Design review of a nanobody against an integration host factor-like protein

The binder covers a largely helical patch of an integration host factor-like helix-two turn-helix domain-containing protein from Actinomycetota. The patch combines small and branched hydrophobic side chains with a histidine, a glutamine and an aspartate.

Target sequence: MEVPPLTPEQRLAALDKAAETRRRRAELLQQLKSGQLHLSEVLAQRDDPVIARTRASVLLRALPGIGEAKAARAMADIGIAPSRRVRGLGVHQTAALIALFG

Starting nanobody: EVQLQESGGGLVQAGGSLRLSCAASGSTSSIDSAGWYRQAPGKQREVVAVILPKTRKAYVDSVKGRFTISRDNAKNTVYLQMNSLKPEDTAVYYCNVTFPDGGDYGEWGKGTLVTVSS

A model of the two together, with the target as the first chain:
Amino acid sequence: MEVPPLTPEQRLAALDKAAETRRRRAELLQQLKSGQLHLSEVLAQRDDPVIARTRASVLLRALPGIGEAKAARAMADIGIAPSRRVRGLGVHQTAALIALFG
Amino acid sequence: EVQLQESGGGLVQAGGSLRLSCAASGSTSSIDSAGWYRQAPGKQREVVAVILPKTRKAYVDSVKGRFTISRDNAKNTVYLQMNSLKPEDTAVYYCNVTFPDGGDYGEWGKGTLVTVSS
Repeated sequence: MEVPPLTPEQRLAALDKAAETRRRRAELLQQLKSGQLHLSEVLAQRDDPVIARTRASVLLRALPGIGEAKAARAMADIGIAPSRRVRGLGVHQTAALIALFG
Repeated sequence: EVQLQESGGGLVQAGGSLRLSCAASGSTSSIDSAGWYRQAPGKQREVVAVILPKTRKAYVDSVKGRFTISRDNAKNTVYLQMNSLKPEDTAVYYCNVTFPDGGDYGEWGKGTLVTVSS
């Protein structure tokens, strides 16, 4: 079964939504970097599609003082695959990240 | 229907030790992962320790080196060994467990009170 092609109007709406999603995620990551938001507060809002679709590693690397190496090691220690998105985290994997990073 | 029973709390002097137990009944599956959480008066419930598959563990910094989470799959029981207790560890402690079929099995028990006197 083939999906019909998008109309020009549907393509413009999809591009606008994608841009809004990128803006909202950038704002979220900036708030994490500044300490304005804690990881626990972000993970509590996992029903938000922007948060749900974000990779766990991206959230961790946004935290103050947490680079790629520290994020990757923590995820490996917990058993979280490198590409895992927030919506794919188990309840206790989520709790483990909160215990480690706050 | 899974039911959780926390036990092992009590009054202890600073520097003392307690061992908390969390027994899960009503399940035919072994525990997949578990966590201990605590709630001090007027505060939000916070994670203390978690145990994950392949015996992976994580602890909040304030308890690292003092607390040990473990489990006994034959008894469907999770433990929290608490050593070198401090007054700031005073809280109601709750356990939560997950089973391998991945559903919403995160029911909270009634908790067990730990009071650490100075």

Numbering is sequential along each chain, rather than by an antibody scheme. Every structure and outcome here is computed, with no assay behind it.

Initially, binder Ser33, Tyr37, Leu52, Asn96 and Thr98 surround target His92. Binder Val47, Val50 and Ala58 lie against the helix that follows it, while Arg56 reaches target Asp77 through Gly79. All substitutions are in the binder, and each variant is compared with the parent sequence, the best design so far.

L52Y+N96D is predicted to weaken binding greatly. In the parent, CDR2 Leu52 rests against target Ile78, His92 and Gln93, and CDR3 Asn96 hydrogen-bonds to His92. The variant has no reliable placement, perhaps because tyrosine is too bulky or because aspartate replaces a neutral amide with a charge.

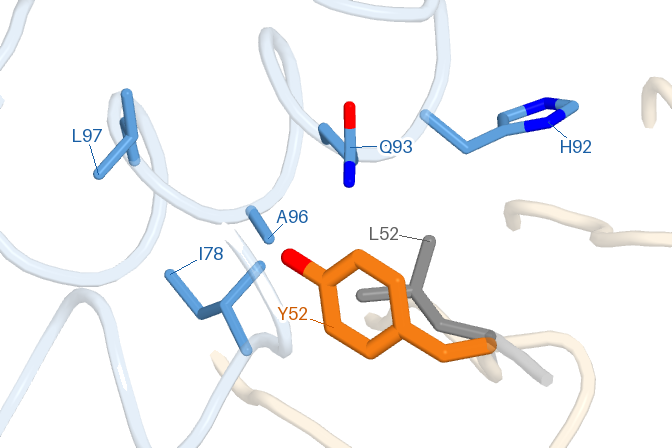
L52Y is overlaid on the parent's pose near target Ile78, His92 and Gln93, with the old side chain gray, the new orange and target residues blue. Dashes in these pictures mark polar contacts in a single prediction; the text goes by what most predictions agree on, which may be fewer bonds.

T98V+Y105T ranks higher and becomes the parent sequence. In CDR3, Val98 keeps threonine's contact with target His92 without the hydroxyl, and Thr105 grazes target Val91 where tyrosine had no lasting contact. Binder Asp104 gains a backbone-to-backbone hydrogen bond with Val91, which may outweigh the packing lost at target Ala95, Ile98 and Leu100. Neither substitution can be credited alone.

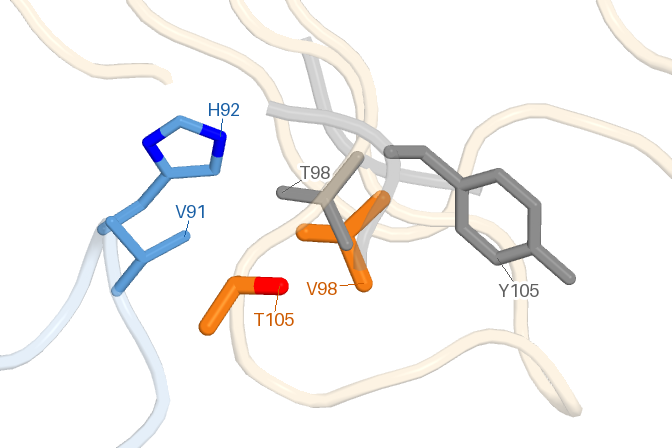
T98V+Y105T is shown with target Val91 and His92.

The calculation strongly disfavors S33T+Y59R. CDR1 Ser33 sits against target His92, and CDR2 Tyr59 brushes target Ala99. An extra methyl may crowd the histidine, or the new charge may be unsuitable, but the modelled complex is too uncertain to say.

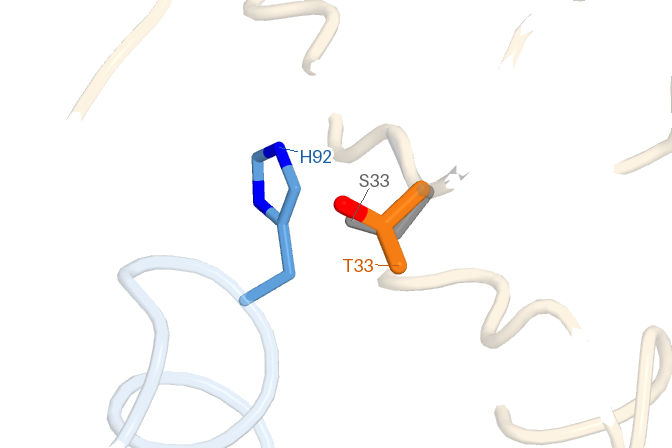
S33T is overlaid on the parent's pose beside target His92.

L52Y+R56L+D104L ranks far lower. Besides enlarging position 52, it removes the arginine that hydrogen-bonds to target Asp77's backbone and makes position 104, beside target Val91, hydrophobic. No dependable binding geometry emerges to separate these effects.

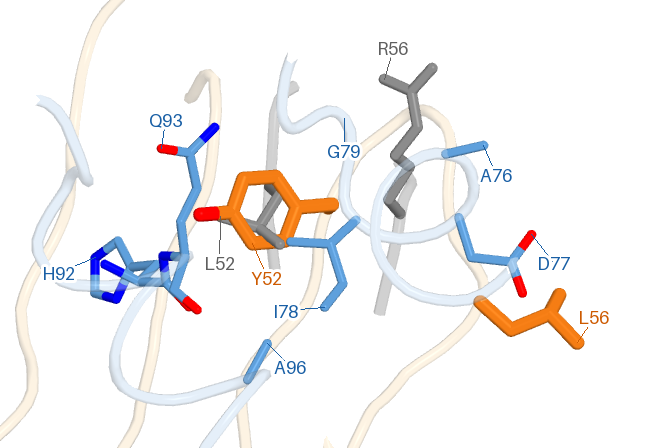
L52Y+R56L appears with target Asp77, Ile78 and His92.

G35L+L52K+G106V is much less likely to bind, by the model. Binder Gly35 and Gly106 lightly touch target His92 and Val91 respectively, and may lack room for side chains. Lys52 would also bring charge beside hydrophobic target Ile78. The variant's own contacts are unresolved.

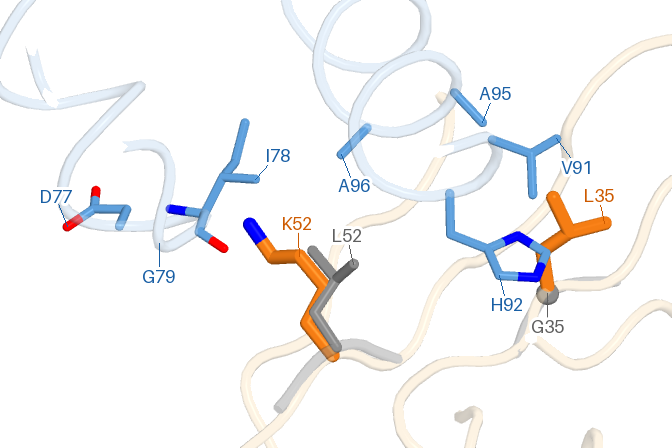
G35L+L52K is overlaid on the parent's pose near target Ile78, Val91 and His92.

G35L+R56Y+V97L is predicted to be very harmful. Binder Gly35 and Val97 both border target His92, so leucines could disturb its surroundings, while tyrosine may forfeit arginine's hydrogen bond to target Asp77. Without a trustworthy complex, both explanations are tentative.

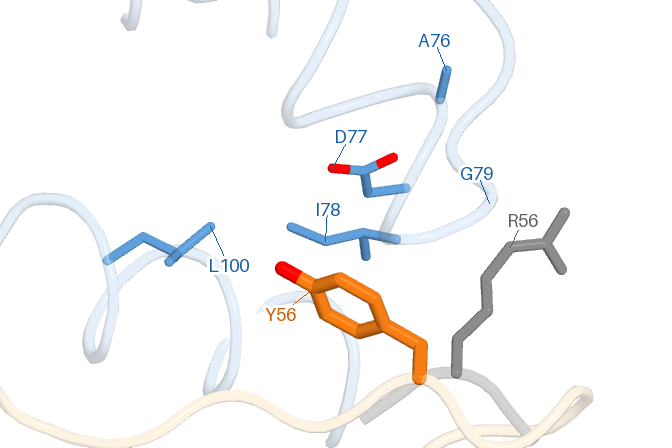
R56Y is drawn with target Asp77, Ile78 and Leu100.

With S33Q+V97L+T105L, predicted binding weakens sharply. Side chains grow at two positions next to target His92 and another near target Val91. Crowding is plausible, though the model cannot place this variant reliably.

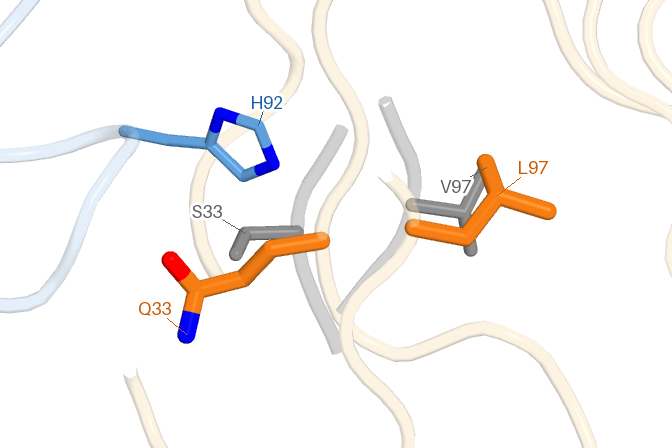
S33Q+V97L is shown beside target His92.

S33I+R56K ranks far below the parent. Isoleucine adds branched bulk where serine meets target His92. Lysine keeps the positive charge but lacks arginine's broad guanidinium group, so it may engage target Asp77 less well. The resulting arrangement is uncertain.

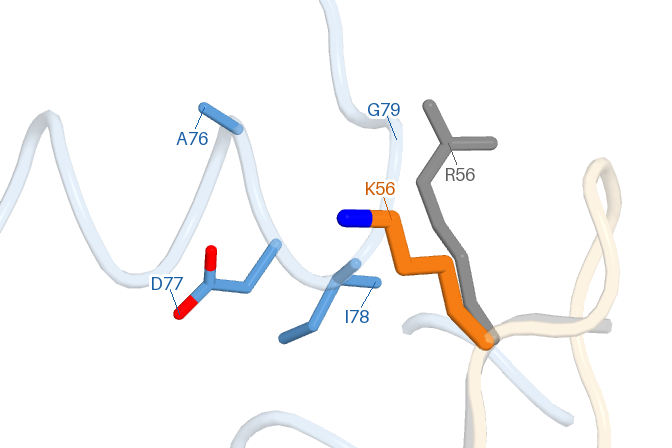
R56K is overlaid on the parent's pose near target Asp77, Ile78 and Gly79.

R56Y+T105E+G106A is heavily disfavored by the calculation. Tyr56 still lies against target Asp77 and Ile78, but without arginine's hydrogen bond. Positions 105 and 106 lose their light contact with target Val91, and binder Asp104 loses its backbone bond there. Packing returns at target Ala95 and Ile98, which suggests that those contacts matter less than the ones lost.

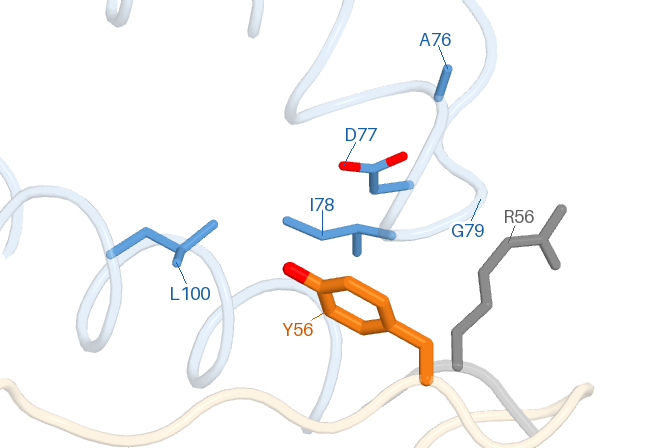
R56Y appears beside target Asp77, Ile78 and Gly79.

By the model, A34I+N96R+D104F is far less likely to bind. Binder Ala34 borders target His92, Asn96 hydrogen-bonds to it, and Asp104 pairs with target Val91's backbone. All become much larger, which could disrupt this polar arrangement, and no convincing complex results.

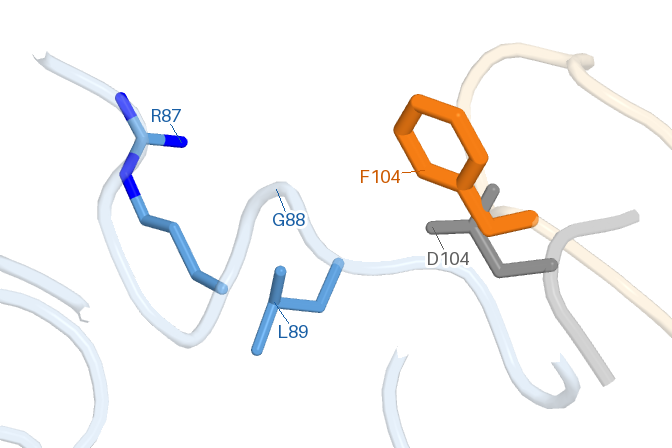
D104F is overlaid on the parent's pose near target Arg87, Gly88 and Leu89.

A34Y+A58I+N96E ranks much lower. Bulky residues replace alanines beside target His92 and Ala96, and a longer, charged side chain replaces the hydrogen-bonding asparagine. Any of these could explain why the binder's placement becomes uncertain.

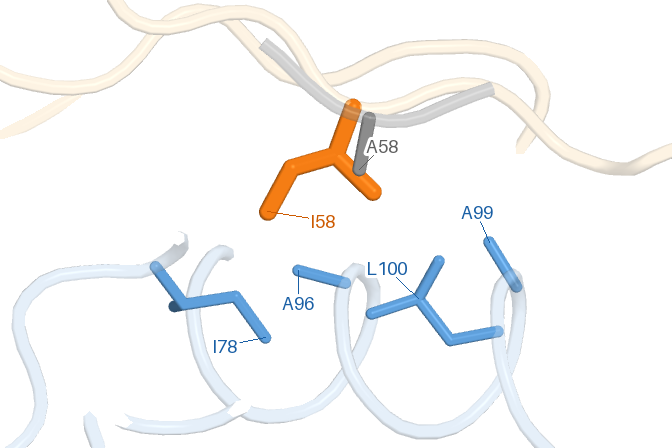
A58I is overlaid on the parent's pose near target Ala96, Ala99 and Leu100.

L52M+R56F+P100E is predicted to strengthen binding and is carried forward. Flexible Met52 keeps leucine's contacts with target Ile78, His92 and Gln93. Phe56 gives up the hydrogen bond but stays against target Asp77 and Ile78 and reaches Leu100, plausibly a good match for a nonpolar ring. Binder Ala58 regains Leu100 and Asp104 meets target Gly90, while Val47 loses target Ala99. Binder Glu100, like the proline before it, has no lasting contact. Individual contributions are unknown.

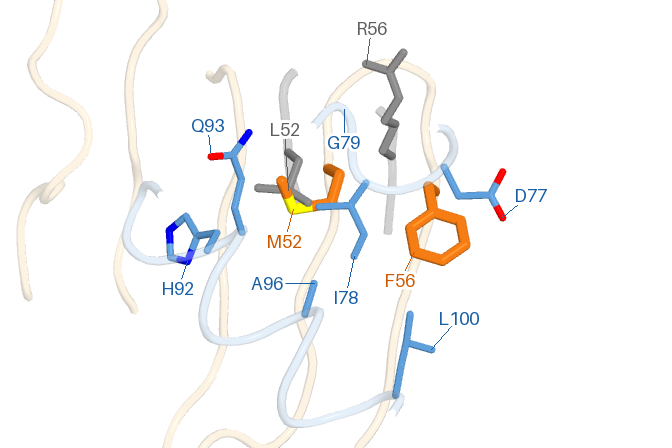
L52M+R56F is shown with target Asp77, Ile78, His92 and Leu100.

V50F+F56W+Y59F is predicted to weaken binding severely. Binder Val50 fits against target Ala96 and Phe56 against Ile78 and Leu100, so larger aromatics may overfill this surface. Position 59, near target Ala99, loses only a hydroxyl. The new contacts cannot be established.

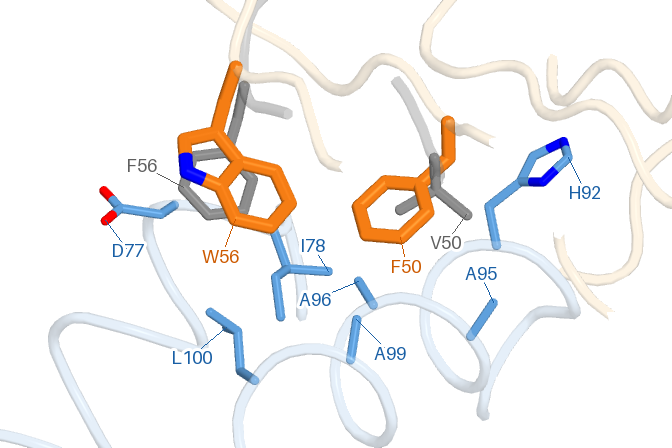
V50F+F56W is drawn with target Ile78, Ala96 and Leu100.

The calculation places S33I+F56W+T105S far lower. It finds no dependable complex once bulk is added beside target His92 and Ile78 and a methyl is trimmed near target Val91. Ile33 and Trp56 each recur from disfavored variants, but neither is tested alone.

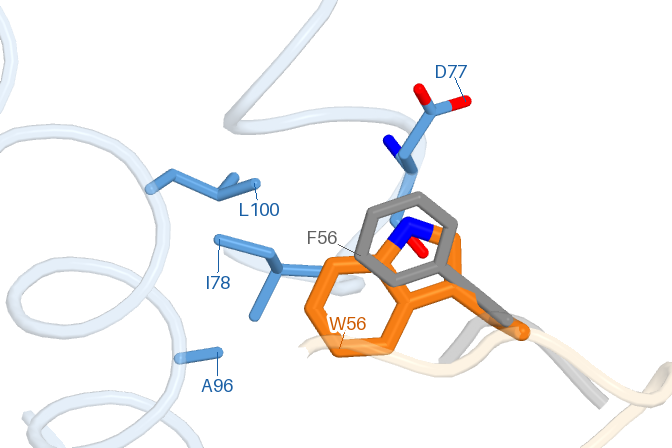
F56W is overlaid on the parent's pose near target Asp77, Ile78 and Leu100.

S33L+N96Q+V98H is predicted to be highly harmful. All three original residues touch target His92. Glutamine retains the amide but extends it, possibly spoiling the hydrogen bond, and leucine and histidine need more room. The binding geometry is left unresolved.

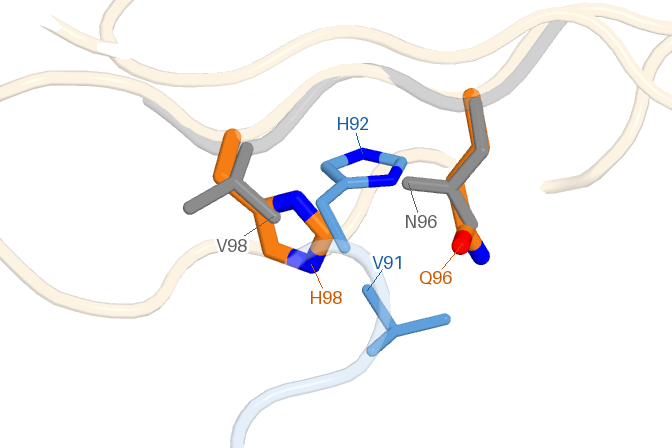
N96Q+V98H is overlaid on the parent's pose beside target Val91 and His92.

A58W+T105I makes binding much less likely, by the model. Binder Ala58 nestles against target Ala96 and Leu100, where an indole probably cannot fit, and isoleucine removes a hydroxyl near target Val91. No reliable structure distinguishes these possible causes.

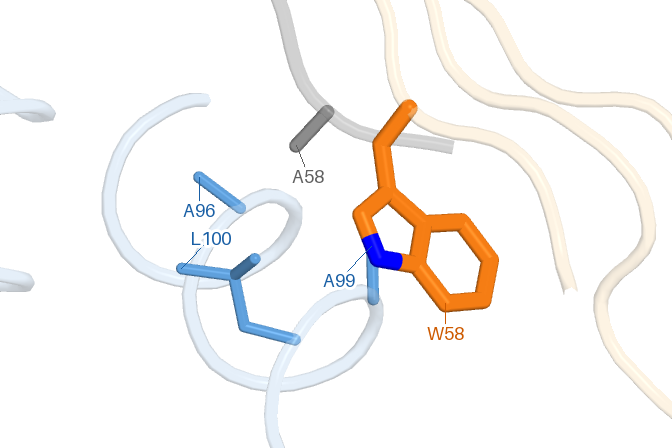
A58W appears with target Ala96, Ala99 and Leu100.

A34N+G35Q+A58W is strongly disfavored by the calculation. Tryptophan again replaces the alanine facing target Ala96 and Leu100, while amides replace tiny CDR1 residues bordering target His92. The placement is uncertain, but lack of space could explain the result.

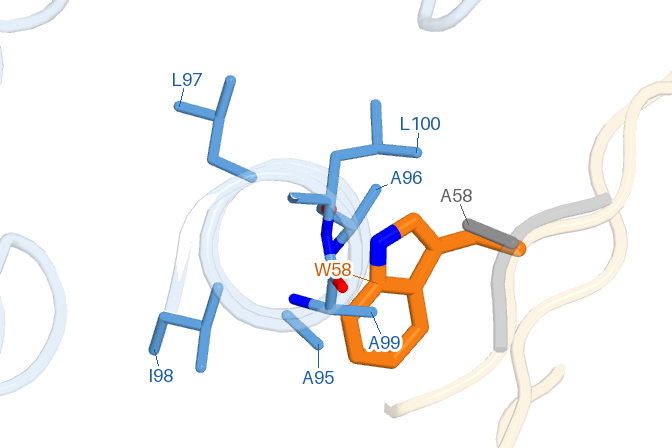
A58W is overlaid on the parent's pose along target Ala95 through Leu100.

K54S+T55G+G103P ranks higher and is kept. None of the original residues contacts the target steadily, and afterward only Ser54 grazes target Asp77. Contacts do not explain the gain. Glycine may ease a CDR2 turn, or proline may stiffen CDR3.

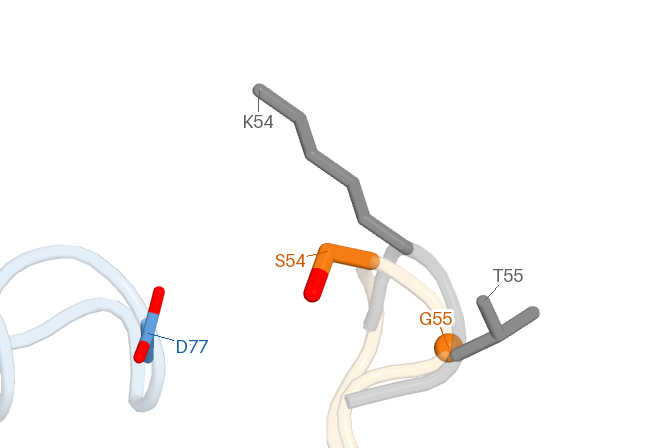
K54S+T55G is shown near target Asp77.

This last variant is the best overall, combining L52M+K54S+T55G+R56F+T98V+P100E+G103P+Y105T. It ranks far above the start, and its interface is predicted with confidence.

Final nanobody: EVQLQESGGGLVQAGGSLRLSCAASGSTSSIDSAGWYRQAPGKQREVVAVIMPSGFKAYVDSVKGRFTISRDNAKNTVYLQMNSLKPEDTAVYYCNVVFEDGPDTGEWGKGTLVTVSS

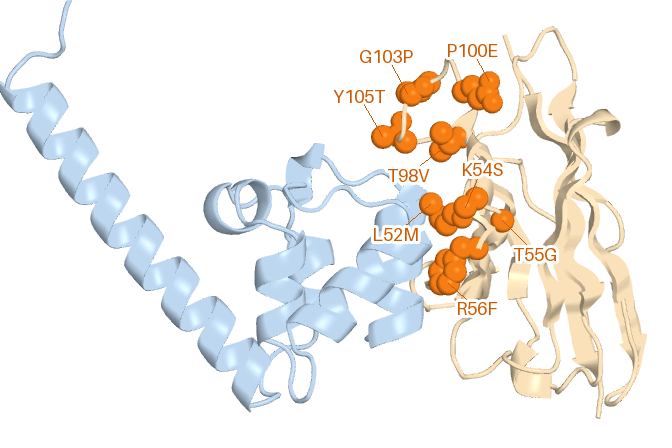
The whole final complex shows the target in pale blue, the binder in pale orange and side chains that differ from the start as orange spheres.

The predictions favor a close fit around target His92. Binder Tyr37 and Asn96 provide neutral hydrogen-bonding groups, while small Ser33, compact Val50 and Val98, and flexible Met52 supply the packing. Next to this, binder Asp104 holds target Val91 backbone to backbone. Target Ile78, Ala95, Ala96 and Leu100 appear to suit nonpolar partners of the appropriate size: valine at binder positions 47 and 50, methionine or leucine at 52, phenylalanine at 56 and alanine at 58.

The predictions argue against enlarging binder positions 33 to 35, 50, 58, 97 or 106, replacing Asn96 or Asp104, putting tyrosine or lysine at 52, or putting tryptophan or tyrosine at 56. Because every variant carries several substitutions, these cautions come from combinations, and some of the individual changes may be harmless.